# Side-chain swaps in a nanobody against a DUF2914 protein

The target is a DUF2914 domain-containing protein from Alteromonadaceae, and the binder is a 118-residue nanobody.

Target sequence: MRDLFKFIVNSVFIYTLLSLQLAHADIARSQLTSAIEAREPTDDLTDFVQGKAGEITTVYFFNHVTKMNGQTVVHKWFLNGEEKAVVQLPIGSDNWRTYSSKRLNSVLQGQWEVQVWVNNEQRQAHRFTFEIRD

Starting nanobody: QVKLEESGGGLVQAGGSLRLSCAASGSTLGNYDVGWFRQAPGKEREFVADINSNGRDIYYADSVKGRFTIYRDNYKNTVYLQMNSLKPEDTAVYYCNADMDPDGVLYWGQGTQVTVSS

The site combines target strand residues, including Thr58, Tyr60 and the positively charged Lys102 and Arg103, with loops at Gly54–Ile56 and Asn105–Leu108. The nanobody meets it with its framework and all three binding loops, CDR1 to CDR3. Numbering is sequential along each chain rather than by an antibody scheme.

All structures and binding effects here are evaluated in silico, not measured. Each candidate is compared with the parent sequence, the best design up to that point, and every swap is in the binder.

## D99G/P102F/G104D

Problem: What happens when CDR3 takes three swaps at once, D99G/P102F/G104D?

Solution: The candidate is expected to be a far weaker binder, and the parent sequence stays. Originally, binder Asp99 hydrogen-bonds to target Thr58 and rests against Arg103, binder Pro102 grazes target Ile36, Tyr60 and Tyr99, and the Gly104 backbone bonds to target Tyr60. The variant cannot be placed reliably. Moving a glycine and removing a proline may reshape the loop, but no single swap can be blamed.

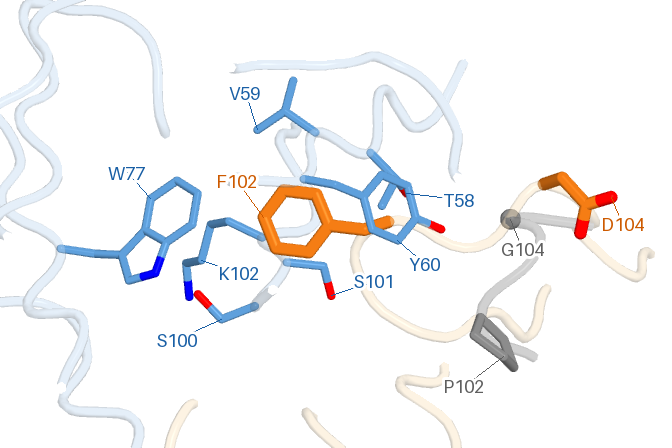
P102F/G104D overlaid on the parent pose near target Thr58, Tyr60 and Lys102, with old side chains gray, new ones orange and target residues blue. Throughout, dashed lines are the polar contacts of just the one model drawn; the text follows the consensus of the predictions, so the two can differ.

## D57E

Problem: Does D57E, which lengthens an acidic CDR2 side chain by one carbon, matter?

Solution: It is predicted to boost binding greatly, and the candidate becomes the parent sequence. Binder Asp57 only brushes target Lys84, whereas Glu57 forms a salt bridge with target Lys102. The backbone bond from binder Gly104 to target Tyr60 disappears. The new pairing of opposite charges plausibly contributes, though it need not explain the whole gain.

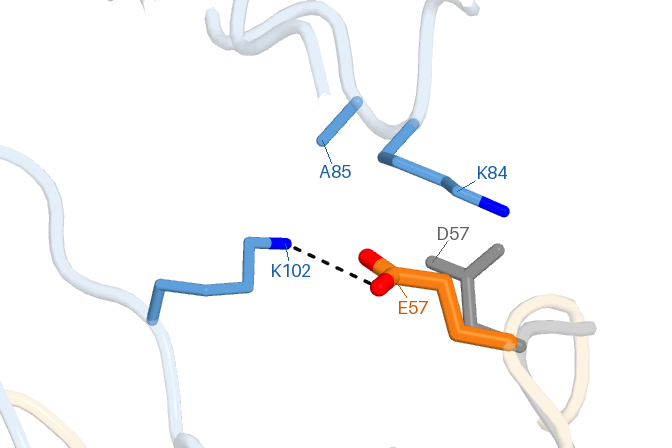
D57E beside target Lys84, Ala85 and Lys102.

## G35K/E57G/N97T

Problem: How does G35K/E57G/N97T, with one swap in each CDR, fare?

Solution: The combination is computed to be highly unfavorable and is dropped. In the parent sequence, Gly35 lies at the edge of target Arg103, Asn97 hydrogen-bonds to that arginine, and Glu57 pairs with target Lys102. No dependable pose emerges afterward. A lysine beside an arginine could cause repulsion, but two polar partners change at the same time, so the cause is unresolved.

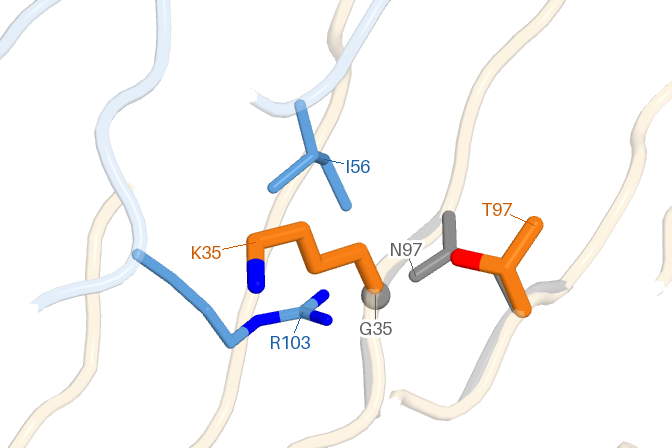
G35K/N97T overlaid on the parent pose near target Ile56 and Arg103.

## E57G/Y59L/D103S

Problem: What follows from E57G/Y59L/D103S, two swaps in CDR2 and one in CDR3?

Solution: Together they are predicted to diminish binding sharply, so the parent sequence stands. Binder Gly57 cannot keep the salt bridge to target Lys102, while Leu59 leans on target Leu108 as Tyr59 did. Binder Ser103 adds a backbone bond to target Tyr60 where Asp103 had no stable contact, and binder Leu106 settles against target Ile56. The missing acid is a suspect, but it is not tested alone.

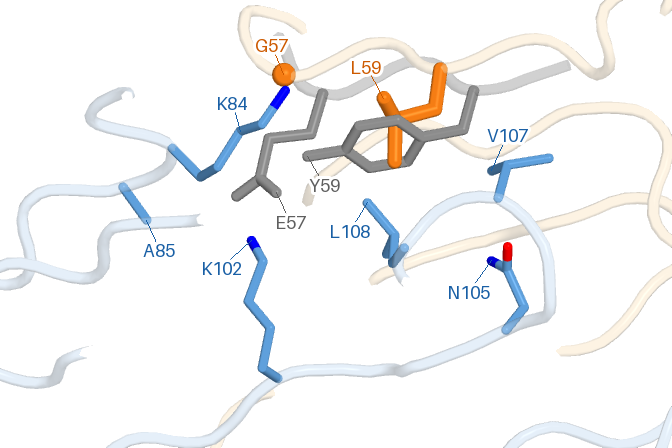
E57G/Y59L with target Lys84, Lys102, Val107 and Leu108.

## D99G

Problem: What does D99G do to CDR3 on its own?

Solution: A weaker binder is expected, and the swap is discarded. In this parent sequence, Asp99 lies against target Arg103 and forms a salt bridge with it. Gly99 hardly reaches the arginine, which suggests that this position needs a side chain able to engage it.

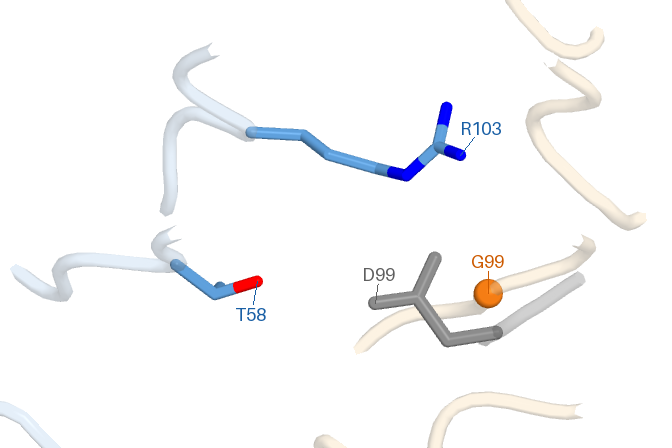
D99G next to target Thr58 and Arg103.

## Y59D/D99N/L106V

Problem: Y59D/D99N/L106V adds an acid to CDR2, removes one from CDR3 and shortens a leucine. What is the net effect?

Solution: It is computed to be favorable, and all three swaps enter the parent sequence. Binder Asp59 keeps the tyrosine's contact with target Leu108, and Asn99 trades the salt bridge to target Arg103 for a hydrogen bond. Binder Val106 gives up the leucine's faint contacts with target Ile56 and Arg103.

Elsewhere, binder Pro102 nestles against target Ile36 and Tyr60, while binder Glu44 comes near the like-charged target Asp134. Better seating of CDR3 may help, but the credit belongs to the set.

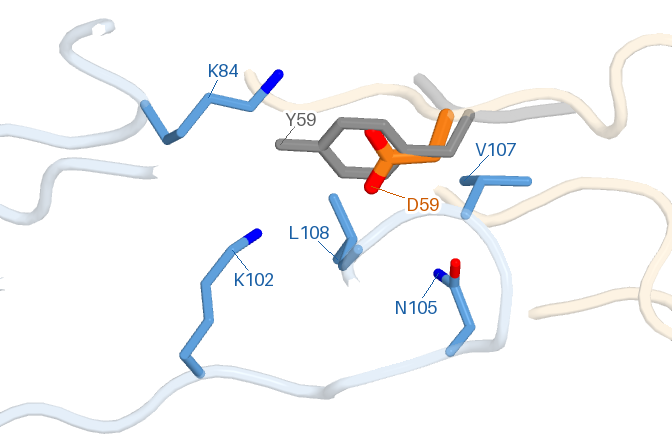
Y59D among target Lys102, Asn105, Val107 and Leu108.

## D101M

Problem: Does the CDR3 position changed by D101M prefer an acid or a flexible, nonpolar side chain?

Solution: Predicted binding is about the same, so Asp101 stays. The binder's aspartate only skims target Tyr60, while Met101 bonds to it through the backbone, which requires no particular side chain. The salt bridge between binder Glu57 and target Lys102 is lost. These changes may offset each other, or neither may count for much here.

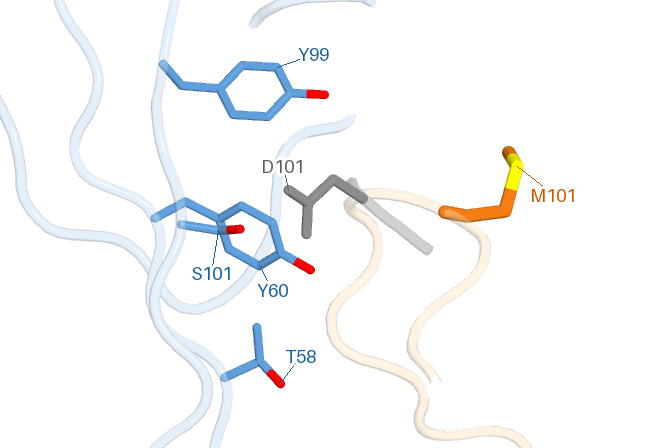
D101M near target Thr58, Tyr60, Tyr99 and Ser101.

## D33Q/G35A/D59G

Problem: What comes of D33Q/G35A/D59G, spread across CDR1 and CDR2?

Solution: The candidate is expected to be a much weaker binder and is set aside. Beforehand, binder Asp33 sits against target Arg103, Gly35 just reaches it, and binder Asp59 touches target Leu108. The new complex is too uncertain to interpret. Losing two acids near a basic surface could matter, as could crowding at position 35, and these possibilities cannot be separated.

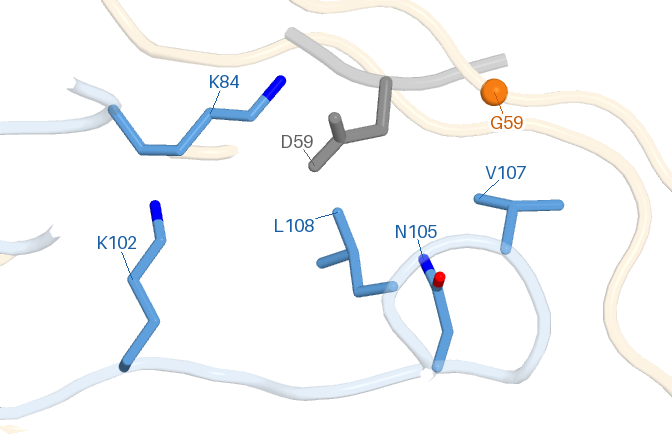
D59G with target Lys102, Asn105, Val107 and Leu108.

## N99V

Problem: How does N99V, an amide exchanged for a branched hydrocarbon in CDR3, affect the complex?

Solution: This swap is predicted to diminish binding greatly, and Asn99 remains. Binder Val99 touches target Arg103 but cannot accept its hydrogen bond as asparagine does. Binder Asp50 also loses its salt bridge to Arg103 and bonds to target Asn105 instead. Binder Asp33 and Pro102 gain backbone bonds to target Arg103 and Tyr60, respectively, though the proline no longer stacks against Tyr60. The arginine seems to need polar side chains around it, beyond mere contact.

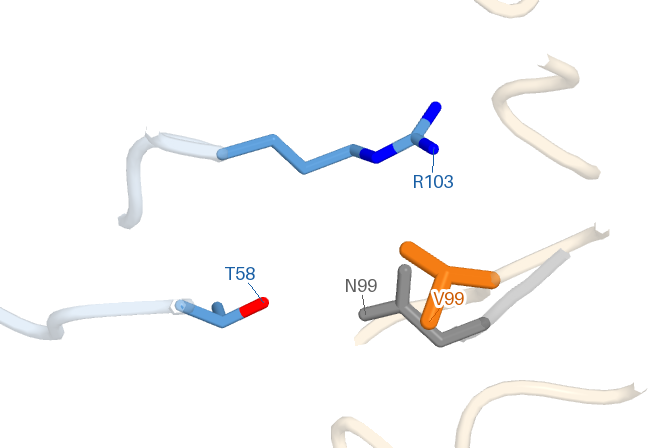
N99V beside target Thr58 and Arg103.

## A98Y

Problem: What happens when A98Y puts an aromatic ring near the start of CDR3?

Solution: The computed effect is strongly unfavorable, so the parent sequence keeps Ala98. The alanine has only marginal contact with target Arg103. Tyr98 makes no lasting contact with the target, and the binder's pose shifts. The ring may disturb the base of the loop, although the contacts do not establish this.

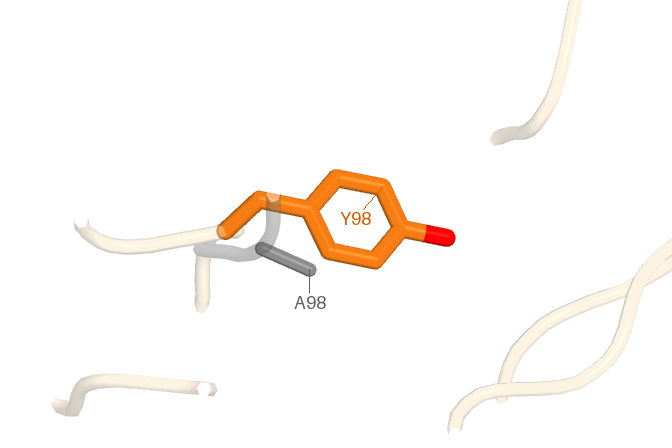
A98Y, with the earlier binder overlaid on the new pose and no target residue close enough to draw.

## D101W

Problem: What does D101W, the bulkiest choice at this CDR3 position, bring?

Solution: It is expected to give a weaker binder and is not kept. Binder Trp101 glances off target Tyr99 and Ser101, where Asp101 brushed Tyr60. Its neighbor Pro102 loses its close fit against target Ile36 and Tyr60, although binder Asp59 and Asn99 gain contact with target Val107 and Arg103, respectively. Since methionine is tolerated, the rigid bulk is a likelier problem than the lost charge.

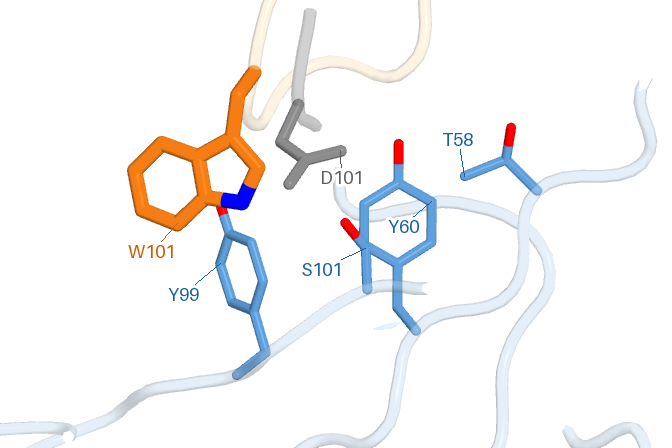
D101W near target Tyr60, Tyr99 and Ser101.

## D50E

Problem: Does lengthening another CDR2 acid, through D50E, make a difference?

Solution: The swap is computed to be roughly neutral, and Asp50 stays. Binder Glu50 preserves the salt bridge to target Arg103 and presses against it too. Binder Asp59 picks up target Asn105 and Val107, and binder Asn99 draws closer to Arg103. Meanwhile, binder Glu57 loses its bridge to target Lys102, and binder Pro102 loosens from target Ile36 and Tyr60. Either acid appears able to serve the arginine.

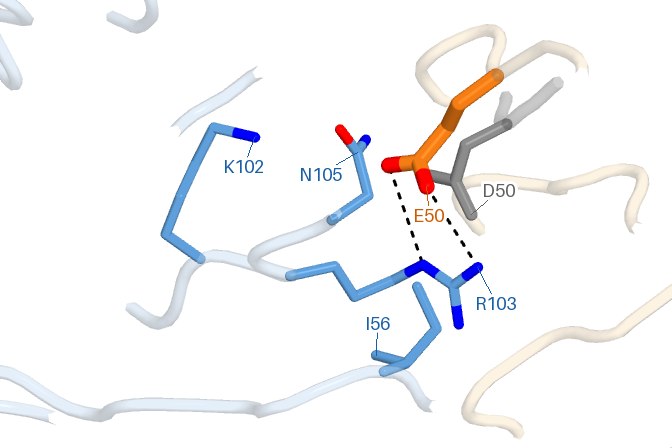
D50E with target Lys102, Arg103 and Asn105.

## E57D

Problem: What happens if E57D restores the original CDR2 residue in the present background?

Solution: Binding is predicted to change little, and Glu57 is retained. This time binder Asp57 forms the salt bridge with target Lys102, just as glutamate does. The earlier advantage of D57E therefore seems to depend on the surrounding sequence, and glutamate's extra length is no general requirement.

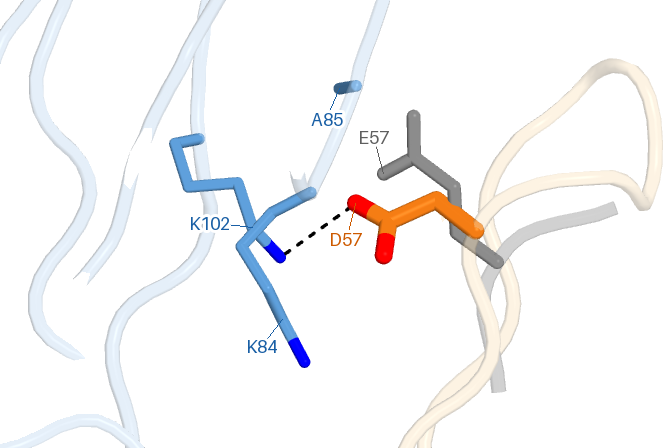
E57D beside target Lys84, Ala85 and Lys102.

## N97H

Problem: How does N97H, a polar ring in place of an amide at the base of CDR3, compare?

Solution: A far weaker binder is expected, so Asn97 stays. Binder His97 lies against target Ile56 instead of hydrogen-bonding to target Arg103. That arginine loses its salt bridge with binder Asp50 and pairs with binder Asp33 and Asp101. Binder Asp50 turns to target Asn105, and binder Phe37 loses target Glu55. The particular arrangement around Arg103 apparently matters more than simply having acids nearby.

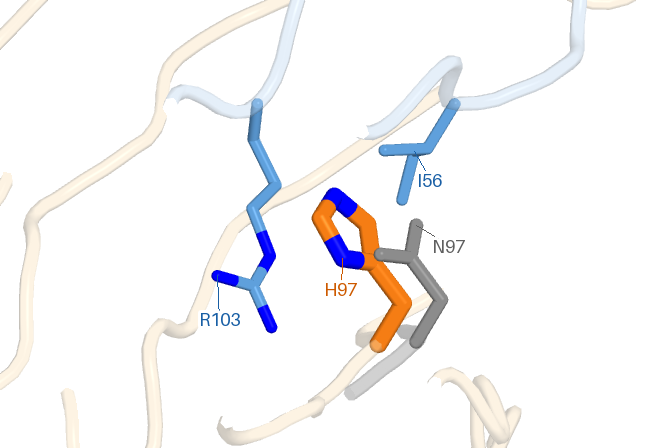
N97H near target Ile56 and Arg103.

## N99R

Problem: What is the effect of N99R, a long, positively charged side chain in CDR3?

Solution: It is predicted to diminish binding severely and is rejected. Binder Asn99 hydrogen-bonds to target Arg103, whereas the Arg99 variant yields no trustworthy pose. Like-charge repulsion and crowding are reasonable explanations. They fit the pattern here, in which aspartate and asparagine offer the target arginine an oxygen, while glycine, valine and arginine side chains do not.

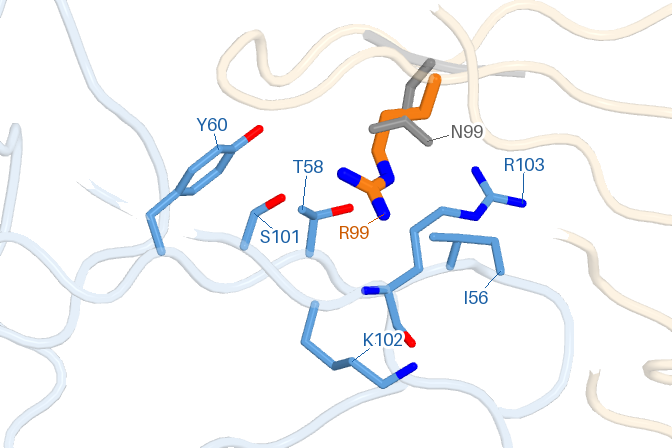
N99R overlaid on the parent pose near target Thr58, Lys102 and Arg103.

## P102V

Problem: What changes when P102V removes the proline ring from CDR3?

Solution: The candidate is expected to bind about as well as the parent sequence, which keeps Pro102. Like proline, binder Val102 fits against target Ile36, Tyr60 and Tyr99, and it adds a backbone-to-backbone hydrogen bond with Ile36. This patch seems to accept a compact nonpolar side chain, with or without the ring.

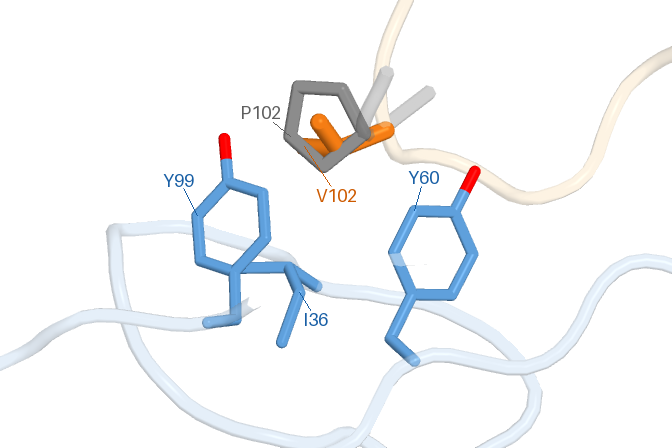
P102V against target Ile36, Tyr60 and Tyr99.

## M100F

Problem: How does M100F, a flexible CDR3 side chain exchanged for an aromatic one, fare?

Solution: The swap is computed to be favorable and joins the parent sequence. Neither Met100 nor Phe100 holds a steady contact with the target, and the one addition is binder Asp59 meeting target Val107. The contacts do not explain the gain, though phenylalanine might help shape the loop.

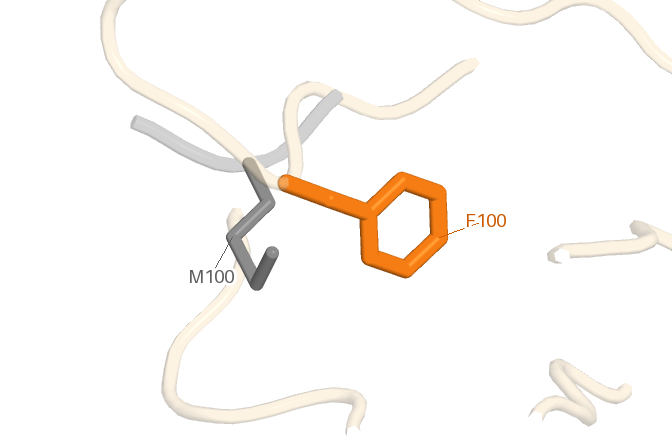
M100F, with no target residue close enough to draw.

## What this target wants

The best design carries D57E/Y59D/D99N/M100F/L106V. It is predicted to be a much stronger binder than the starting nanobody, with a confidently modelled interface.

Final nanobody: QVKLEESGGGLVQAGGSLRLSCAASGSTLGNYDVGWFRQAPGKEREFVADINSNGREIDYADSVKGRFTIYRDNYKNTVYLQMNSLKPEDTAVYYCNANFDPDGVVYWGQGTQVTVSS

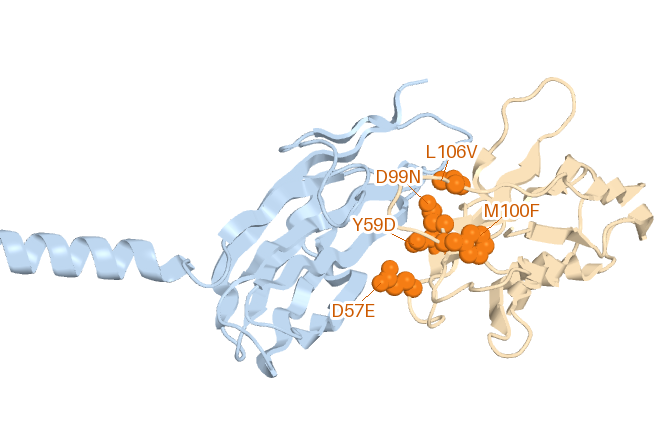
The whole final complex, with the target pale blue, the binder pale orange and side chains that differ from the start as orange spheres.

Above all, the predictions favor a precise polar setting for target Arg103. That means an acid at binder position 50, asparagine at 97 and a small hydrogen-bond acceptor at 99, with Asp33 alongside. In the final model, Asn99 also bonds to target Thr58. An acid at binder position 57 suits target Lys102, and either length serves in the later background.

Around this center, a compact nonpolar residue at binder position 102 fits target Ile36, Tyr60 and Tyr99. Binder Asp59 lies against target Val107 and Leu108, and phenylalanine is preferred to methionine at 100. In the framework, Phe37 and Arg45 hold the target's Gly54–Ile56 loop, and Phe47 covers target Asn105 and Val107, though none of the three is varied.

The predictions argue against glycine, valine or arginine at binder position 99, histidine at 97, and large rings at 98 or 101. They also show that a candidate can gain contacts and still fare worse, especially when Arg103 loses its usual partners.